# Minibinder mutations against 5-hydroxyisourate hydrolase

Target, 5-hydroxyisourate hydrolase: MSPKTHDNPLSSHVLDTSRGTPAEGIQIHLFKEDGEGWTLVGKKTTNQDGRVSGFLGWENFQKGIYKLKFDVKGYFEKTKTESFFPYVEIVFDIKDPEAHYHVPILLNPFGYTTYRGS

Starting minibinder: QSDAEIMDAVRKILRLVERDGGVDNVTVVLAPRSVARGNPALQEAVRDYLEIQLLLRAALLRMAAESQ

Predicted complex (target, then binder):
Amino acid sequence: MSPKTHDNPLSSHVLDTSRGTPAEGIQIHLFKEDGEGWTLVGKKTTNQDGRVSGFLGWENFQKGIYKLKFDVKGYFEKTKTESFFPYVEIVFDIKDPEAHYHVPILLNPFGYTTYRGS
Amino acid sequence: QSDAEIMDAVRKILRLVERDGGVDNVTVVLAPRSVARGNPALQEAVRDYLEIQLLLRAALLRMAAESQ
């Protein structure tokens, strides 16, 4: 079964563990390492379900080191919630660009959990 | 925050996680409690936030082990 039955190779999901709800409106940047720095590949914002996909298409997905940067400070500021992290970055190494990757974050103001989903 | 309220928050999140499918490679990052030093109300909130994340970590690790 080809993982390319998904429309795009990489997706994320942000859940607000302090509220028990999806986190809508979180801006996320995807970068790819290019030797000495990071090149911006795509930028998306989580929807009503806290989901985001389509940072890049399958034709542009390659082996290498990628970084998702979650702009979480603005999210908590909207509810005047004190928080610790100005942003959260998850760096991961893609060994198999033919596979689909789901990289969610379970976010609260003073902690987060990330994992690889499906 | 009571234990029941904390477990309710955990349960709500886990239902949303289960809708995403499998779980692997779990990582948790927590701010140190000392960031709230001198602010008792914030200290209580941070304690609850960290407990929720640790309970979620334990649940996610069990899900990952069960999917093998």

All structures and binding outcomes here come from computation, and none has been measured in an experiment.

## The binder's loops, strand and helix 2

Candidate 1. Binder loop residue Asp24 makes a backbone-to-backbone hydrogen bond with target Arg116. What does Asp24Ala do?

Result: The mutation is predicted to strengthen binding greatly. Alanine keeps the same bond, so the contacts do not explain the gain. This candidate becomes the parent, the best design so far, on which later mutations are made.

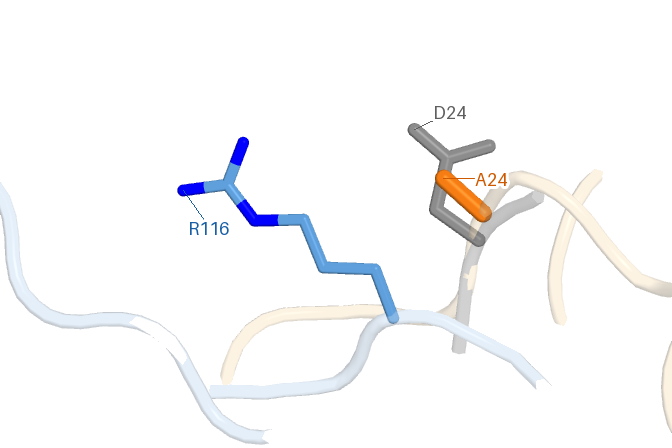
Asp24Ala beside target Arg116, with the old side chain in gray, the new one in orange and the target in blue. Throughout, dashed lines are the polar contacts of just the one model drawn; the text goes by what most predictions agree on, which may be fewer bonds.

Candidate 2. Gln53, in binder helix 2, hydrogen-bonds to target Thr17, Asn108, Thr113 and the Leu106 backbone. How does Gln53Arg fare?

Result: Predicted binding is far weaker, and the binder cannot be placed reliably. Arginine may be too long for this polar site, or its charge may be poorly accommodated.

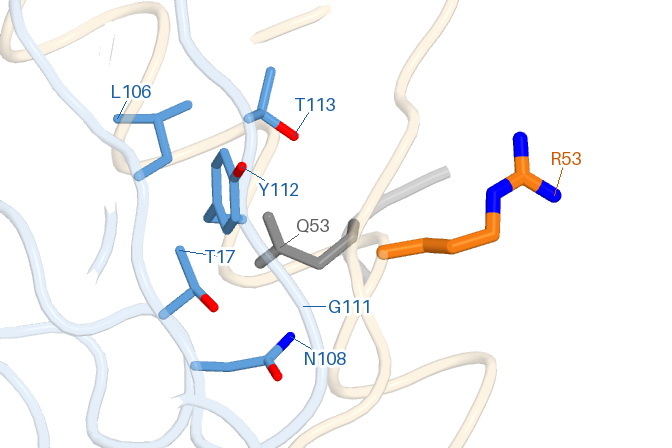
Gln53Arg laid onto the parent's pose, with target Thr17, Leu106, Asn108 and Thr113.

Candidate 3. Binder loop residue Val35 rests against target Phe84 and Phe110. What follows from Val35Gly?

Result: This is predicted to weaken binding sharply. Glycine makes no lasting target contact, and binder Ala31 also stops packing against Phe110. The aromatic patch probably needs a nonpolar side chain to cover it.

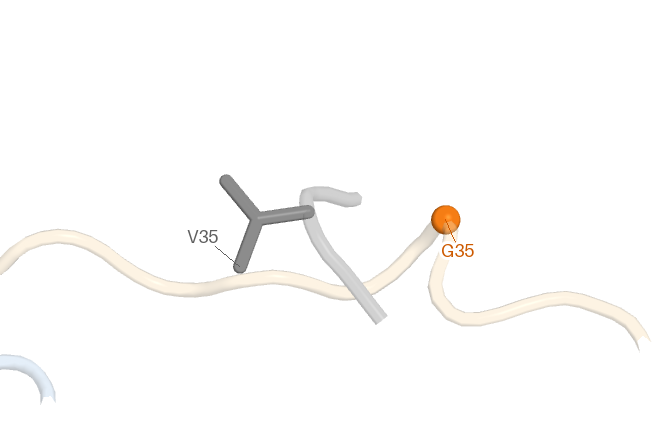
Val35Gly, with the parent laid onto the candidate's pose.

Candidate 4. Leu30, on the binder's strand, only grazes target Phe110 and Gly111. What is the effect of Leu30Lys?

Result: Binding is predicted to weaken. Lysine grazes the same residues, but binder Tyr49 loses its backbone bond to target Asn108, and binder Gln53 leaves target Thr17 while gaining a bond to the Tyr112 backbone. The cost may therefore arise indirectly, through helix 2.

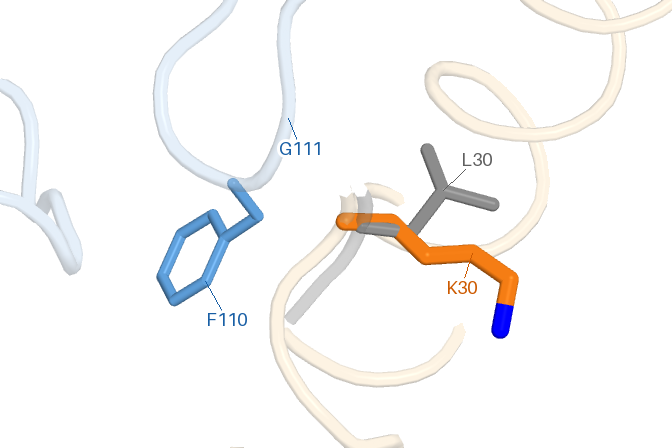
Leu30Lys beside target Phe110 and Gly111.

Candidate 5. Besides its hydrogen bonds, binder Gln53 packs against target Thr17 and Asn108. How does Gln53Leu compare?

Result: Leucine is predicted to weaken binding. It touches target Thr17, Asn108, Gly111 and Tyr112, but its side chain cannot hydrogen-bond. Packing alone apparently does not replace glutamine's amide.

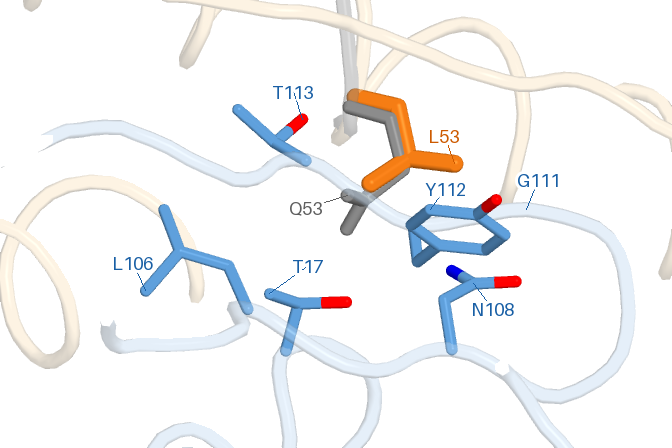
Gln53Leu among target Thr17, Asn108, Gly111, Tyr112 and Thr113.

Candidate 6. Binder Ala24 meets target Arg116 backbone to backbone. What happens with Ala24Glu?

Result: Predicted binding is about the same, and the parent keeps alanine. Glutamate retains the bond and adds packing against Arg116, to no clear benefit. Its tolerance suggests that negative charge alone does not explain the poor showing of Asp24.

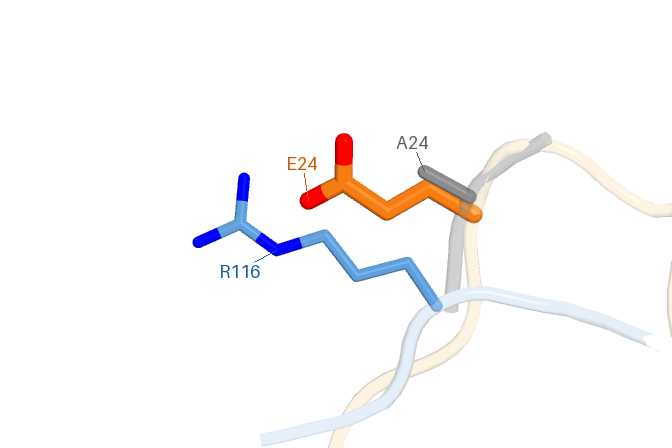
Ala24Glu beside target Arg116.

Candidate 7. Tyr49, in binder helix 2, lies against target Ser18, Asn108, Pro109 and Phe110, and its backbone bonds to Asn108. What does Tyr49Ser do?

Result: Serine is predicted to strengthen binding, and it joins Ala24 in the new parent. It hydrogen-bonds to target Asn108 and the Phe110 backbone while packing against both residues.

Elsewhere, binder Ala45 reaches target Phe110, and binder Gln1 bonds to the target's Ser18 backbone. Binder Gln53 gains packing with target Tyr112 but loses its Thr17 packing and Asn108 bond. A small side chain plausibly lets the helix settle more snugly.

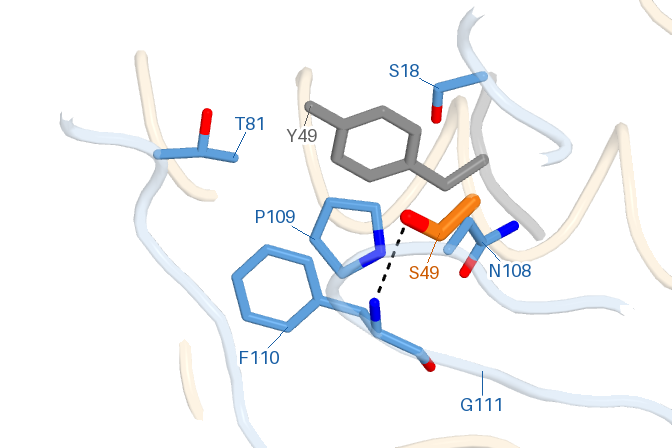
Tyr49Ser with target Ser18, Asn108, Pro109 and Phe110.

Candidate 8. With Ser49 in place, binder Ala24 still bonds to the backbone of target Arg116. How does Ala24Asp fare here?

Result: Predicted binding weakens greatly, and no dependable pose emerges. This agrees with candidate 1. One possibility is that aspartate's carboxylate, held close to the main chain, favors an unsuitable loop shape.

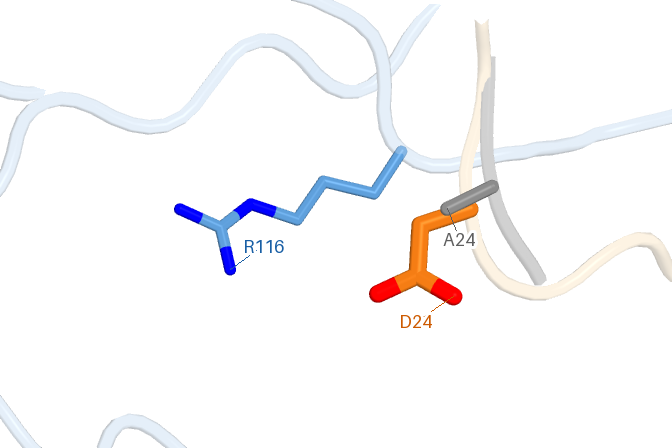
Ala24Asp with target Arg116.

## The helix faces and the segment between them

Candidate 9. Lys12, in binder helix 1, sits against target Gly20. What comes of Lys12Met?

Result: Predicted binding hardly changes, so lysine stays. Methionine also touches Gly20, suggesting that either long side chain can supply this contact. Hydrogen bonds from binder Gly22 to target Ser118 and from binder Gln53 to the target's Thr113 backbone disappear without evident cost.

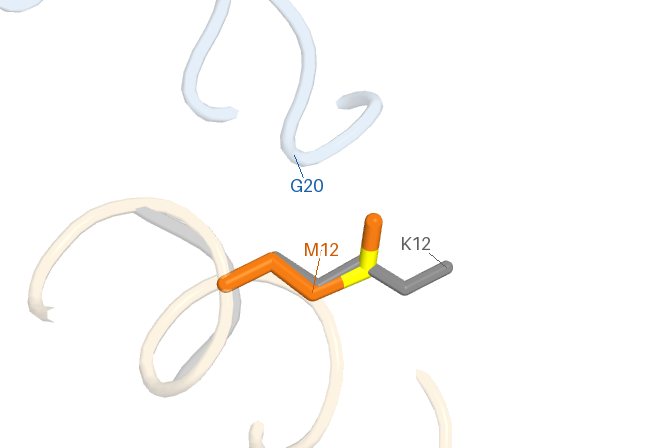
Lys12Met beside target Gly20.

Candidate 10. Binder strand residue Val29 packs against target Phe85 and Tyr112 and pairs with the Tyr112 backbone. What does Val29Asn do?

Result: Modelled binding stays about level, and valine is retained. Asparagine keeps the backbone pairing and Tyr112 packing, loses Phe85, and adds a hydrogen bond to Tyr112. The polar gain may offset the lost packing.

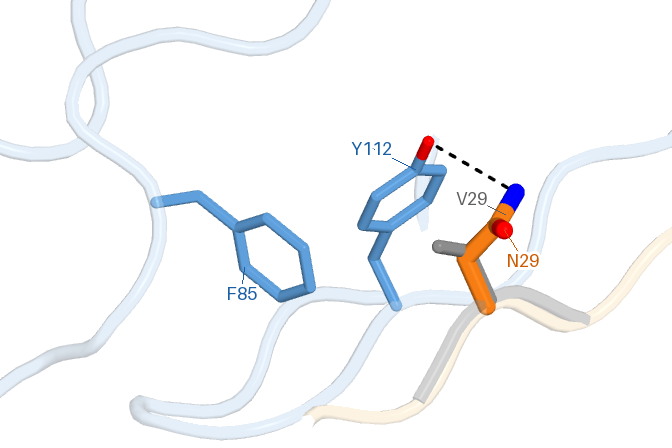
Val29Asn with target Phe85 and Tyr112.

Candidate 11. Leu60, in binder helix 2, contacts target Tyr115. How does Leu60Tyr compare?

Result: It is predicted to weaken binding substantially. Tyrosine lies against target Leu106 and Thr113 instead, and binder Leu56 loses its contact with Leu106. New contacts from binder Leu16 to target Thr21 and from binder Asp20 to target Tyr115 do not compensate. The larger ring may crowd the neighboring packing.

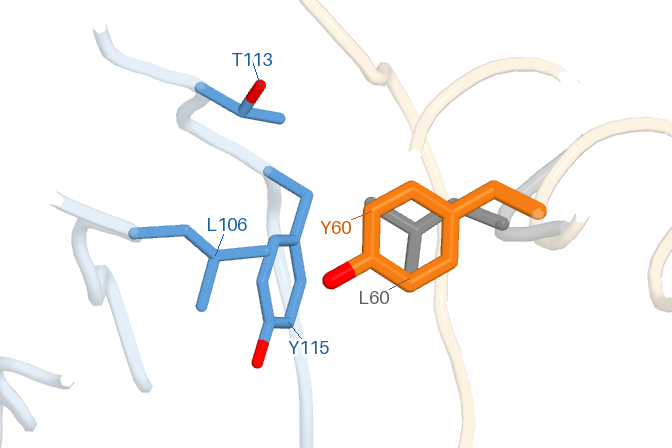
Leu60Tyr among target Leu106, Thr113 and Tyr115.

Candidate 12. Binder Ser49 hydrogen-bonds to target Asn108 and the Phe110 backbone. What happens with Ser49Gln?

Result: Binding is predicted to weaken. Glutamine packs against target Asn108 and Pro109 and bonds to Asn108 through its own backbone, but loses Phe110. Among other shifts, binder Val17 leaves target Leu106 and Tyr115, while binder Glu18 gains a salt bridge with target Arg51. The longer side chain seems to alter how the whole binder sits.

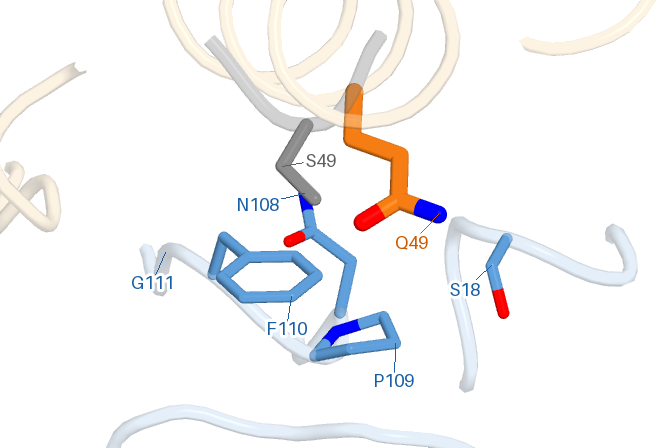
Ser49Gln with target Ser18, Asn108, Pro109 and Phe110.

Candidate 13. Binder Ser49 also packs against target Asn108 and Phe110. What about Ser49Asn?

Result: This too is predicted to weaken binding. Asparagine keeps serine's contacts and adds a bond to the target's Gly111 backbone. However, binder Gln1, Ala45 and Gln53 lose contacts with target Ser18, Phe110 and Gly111, respectively. With tyrosine, glutamine and asparagine all behind serine, small size appears to matter more than extra hydrogen bonding.

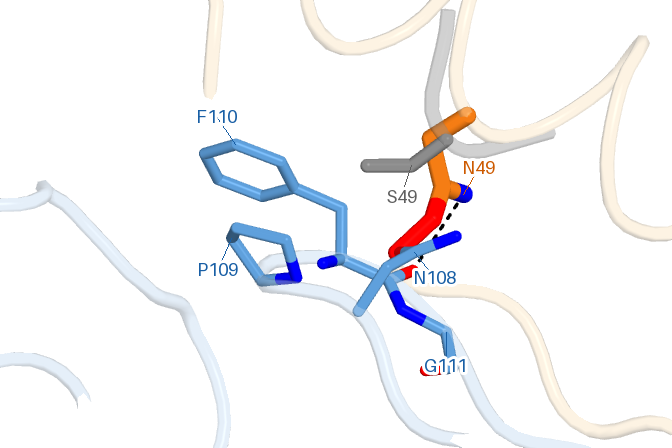
Ser49Asn with target Asn108, Pro109, Phe110 and Gly111.

Candidate 14. The parent's Leu60 rests against target Tyr115. What is the effect of Leu60Pro?

Result: Predicted binding falls steeply, leaving the binder's position uncertain. Proline lacks the backbone NH used in helical hydrogen bonding, so it probably distorts helix 2 as well as removing leucine's packing.

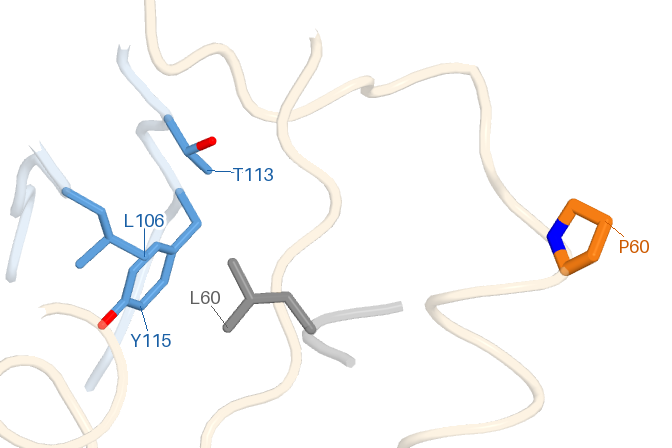
Leu60Pro laid onto the parent's pose, with target Leu106, Thr113 and Tyr115.

Candidate 15. Leu16, in binder helix 1, nestles against target Leu15 and Pro22. How does Leu16Lys fare?

Result: Lysine is predicted to weaken binding severely, with no trustworthy bound arrangement. A likely reason is the cost of placing a charged group against a nonpolar patch.

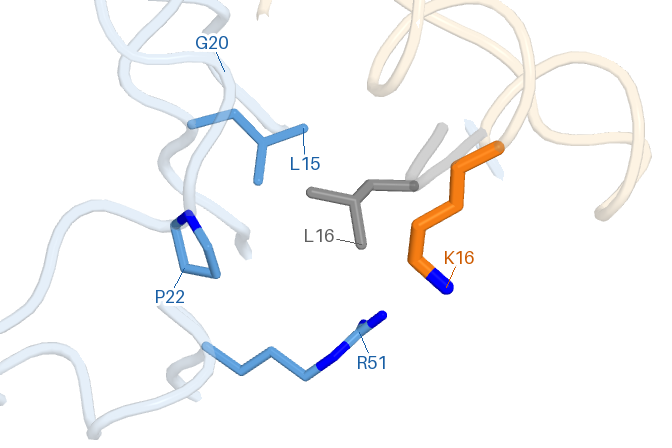
Leu16Lys laid onto the parent's pose, with target Leu15, Gly20, Pro22 and Arg51.

## Along the target's strand edge and aromatic patch

Candidate 16. The parent's Ala24 pairs with the backbone of target Arg116. What does Ala24Tyr do?

Result: Binding is predicted to weaken greatly. Tyrosine loses the backbone bond and only brushes target Tyr115 and Arg116. Binder Asp20 loses its bond to target His13, and binder Ala45 and Ser49 lose contacts with target Phe110. Since the long but flexible glutamate is tolerated, the bulky ring may be what displaces the loop.

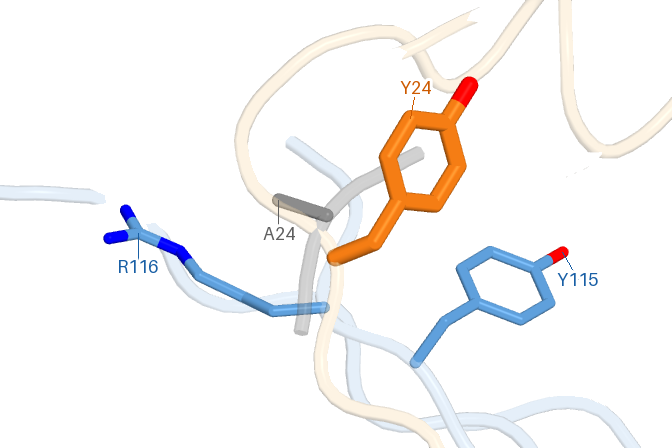
Ala24Tyr beside target Tyr115 and Arg116.

Candidate 17. Binder strand residue Val28 touches target Thr113. What follows from Val28Thr?

Result: The mutation is predicted to strengthen binding and is carried forward with Ala24 and Ser49. Threonine hydrogen-bonds to Thr113. It probably helps by offering a hydroxyl to a polar neighbor while keeping valine's branched, strand-friendly shape.

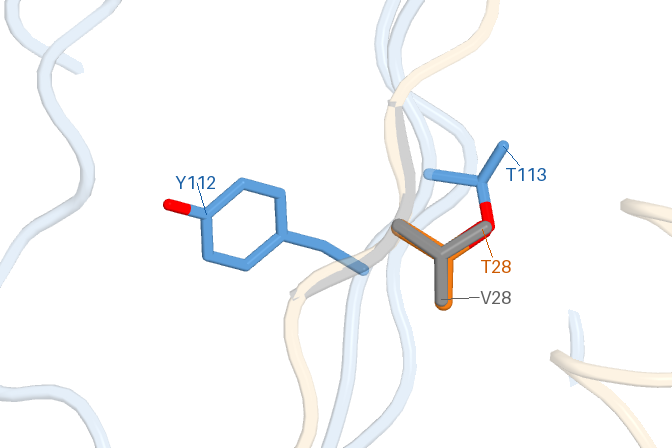
Val28Thr with target Tyr112 and Thr113.

Candidate 18. Binder Val35 covers target Phe84 and Phe110. How does Val35Leu compare?

Result: Predicted binding is essentially unchanged, and valine remains. Leucine contacts the same rings. Taken with the glycine candidate, this suggests that nonpolar coverage matters more than its exact shape.

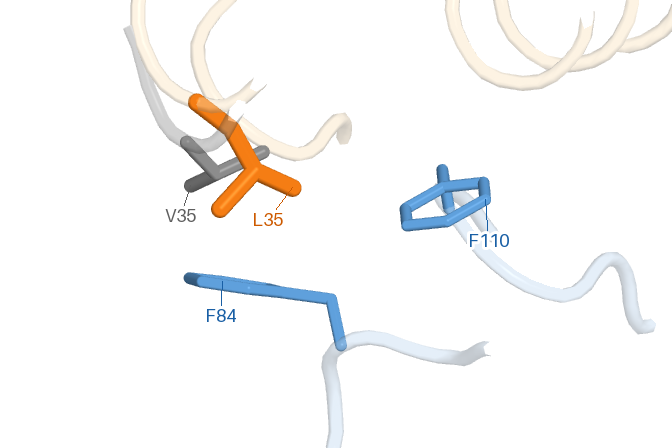
Val35Leu with target Phe84 and Phe110.

Candidate 19. Leu42, in binder helix 2, lies against target Glu82 and Phe110. What comes of Leu42Gln?

Result: There is little change in predicted binding, so the parent keeps leucine. Glutamine still touches Phe110 and hydrogen-bonds to Glu82 instead of packing against it, apparently an even trade.

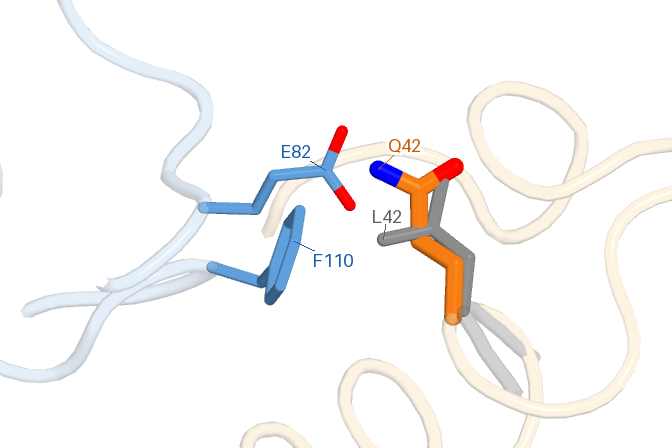
Leu42Gln with target Glu82 and Phe110.

## The whole interface

The best design overall is candidate 17, carrying Asp24Ala/Val28Thr/Tyr49Ser. It is predicted to bind far more strongly than the start, and its interface is modelled with confidence.

Final minibinder: QSDAEIMDAVRKILRLVERDGGVANVTTVLAPRSVARGNPALQEAVRDSLEIQLLLRAALLRMAAESQ

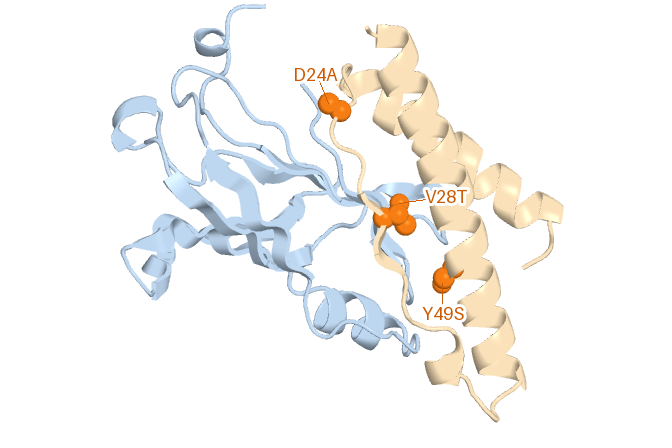
The final complex, with the target in pale blue, the binder in pale orange and side chains that differ from the start as orange spheres.

The predictions favor a binder whose backbone pairs with the target's, through binder Gly21, Ala24, Thr27, Val29 and Ala31. Nonpolar side chains flank this pairing: binder Leu16 against target Leu15 and Pro22, binder Leu60 against target Tyr115, and valine or leucine at binder position 35 over target Phe84 and Phe110. Binder Ile13, Val17 and Leu56 add packing, and binder Asp20 engages target His13, Arg51 and His102, though no candidate tests these positions.

At the binder's polar contacts, the predictions favor threonine at 28, a small serine at 49 and glutamine at 53. Position 24 suits alanine or glutamate, while 12, 29 and 42 tolerate the alternatives tried. The choices to avoid, on these predictions, are lysine at 16 or 30, aspartate or tyrosine at 24, glycine at 35, larger side chains at 49, arginine or leucine at 53, and tyrosine or proline at 60.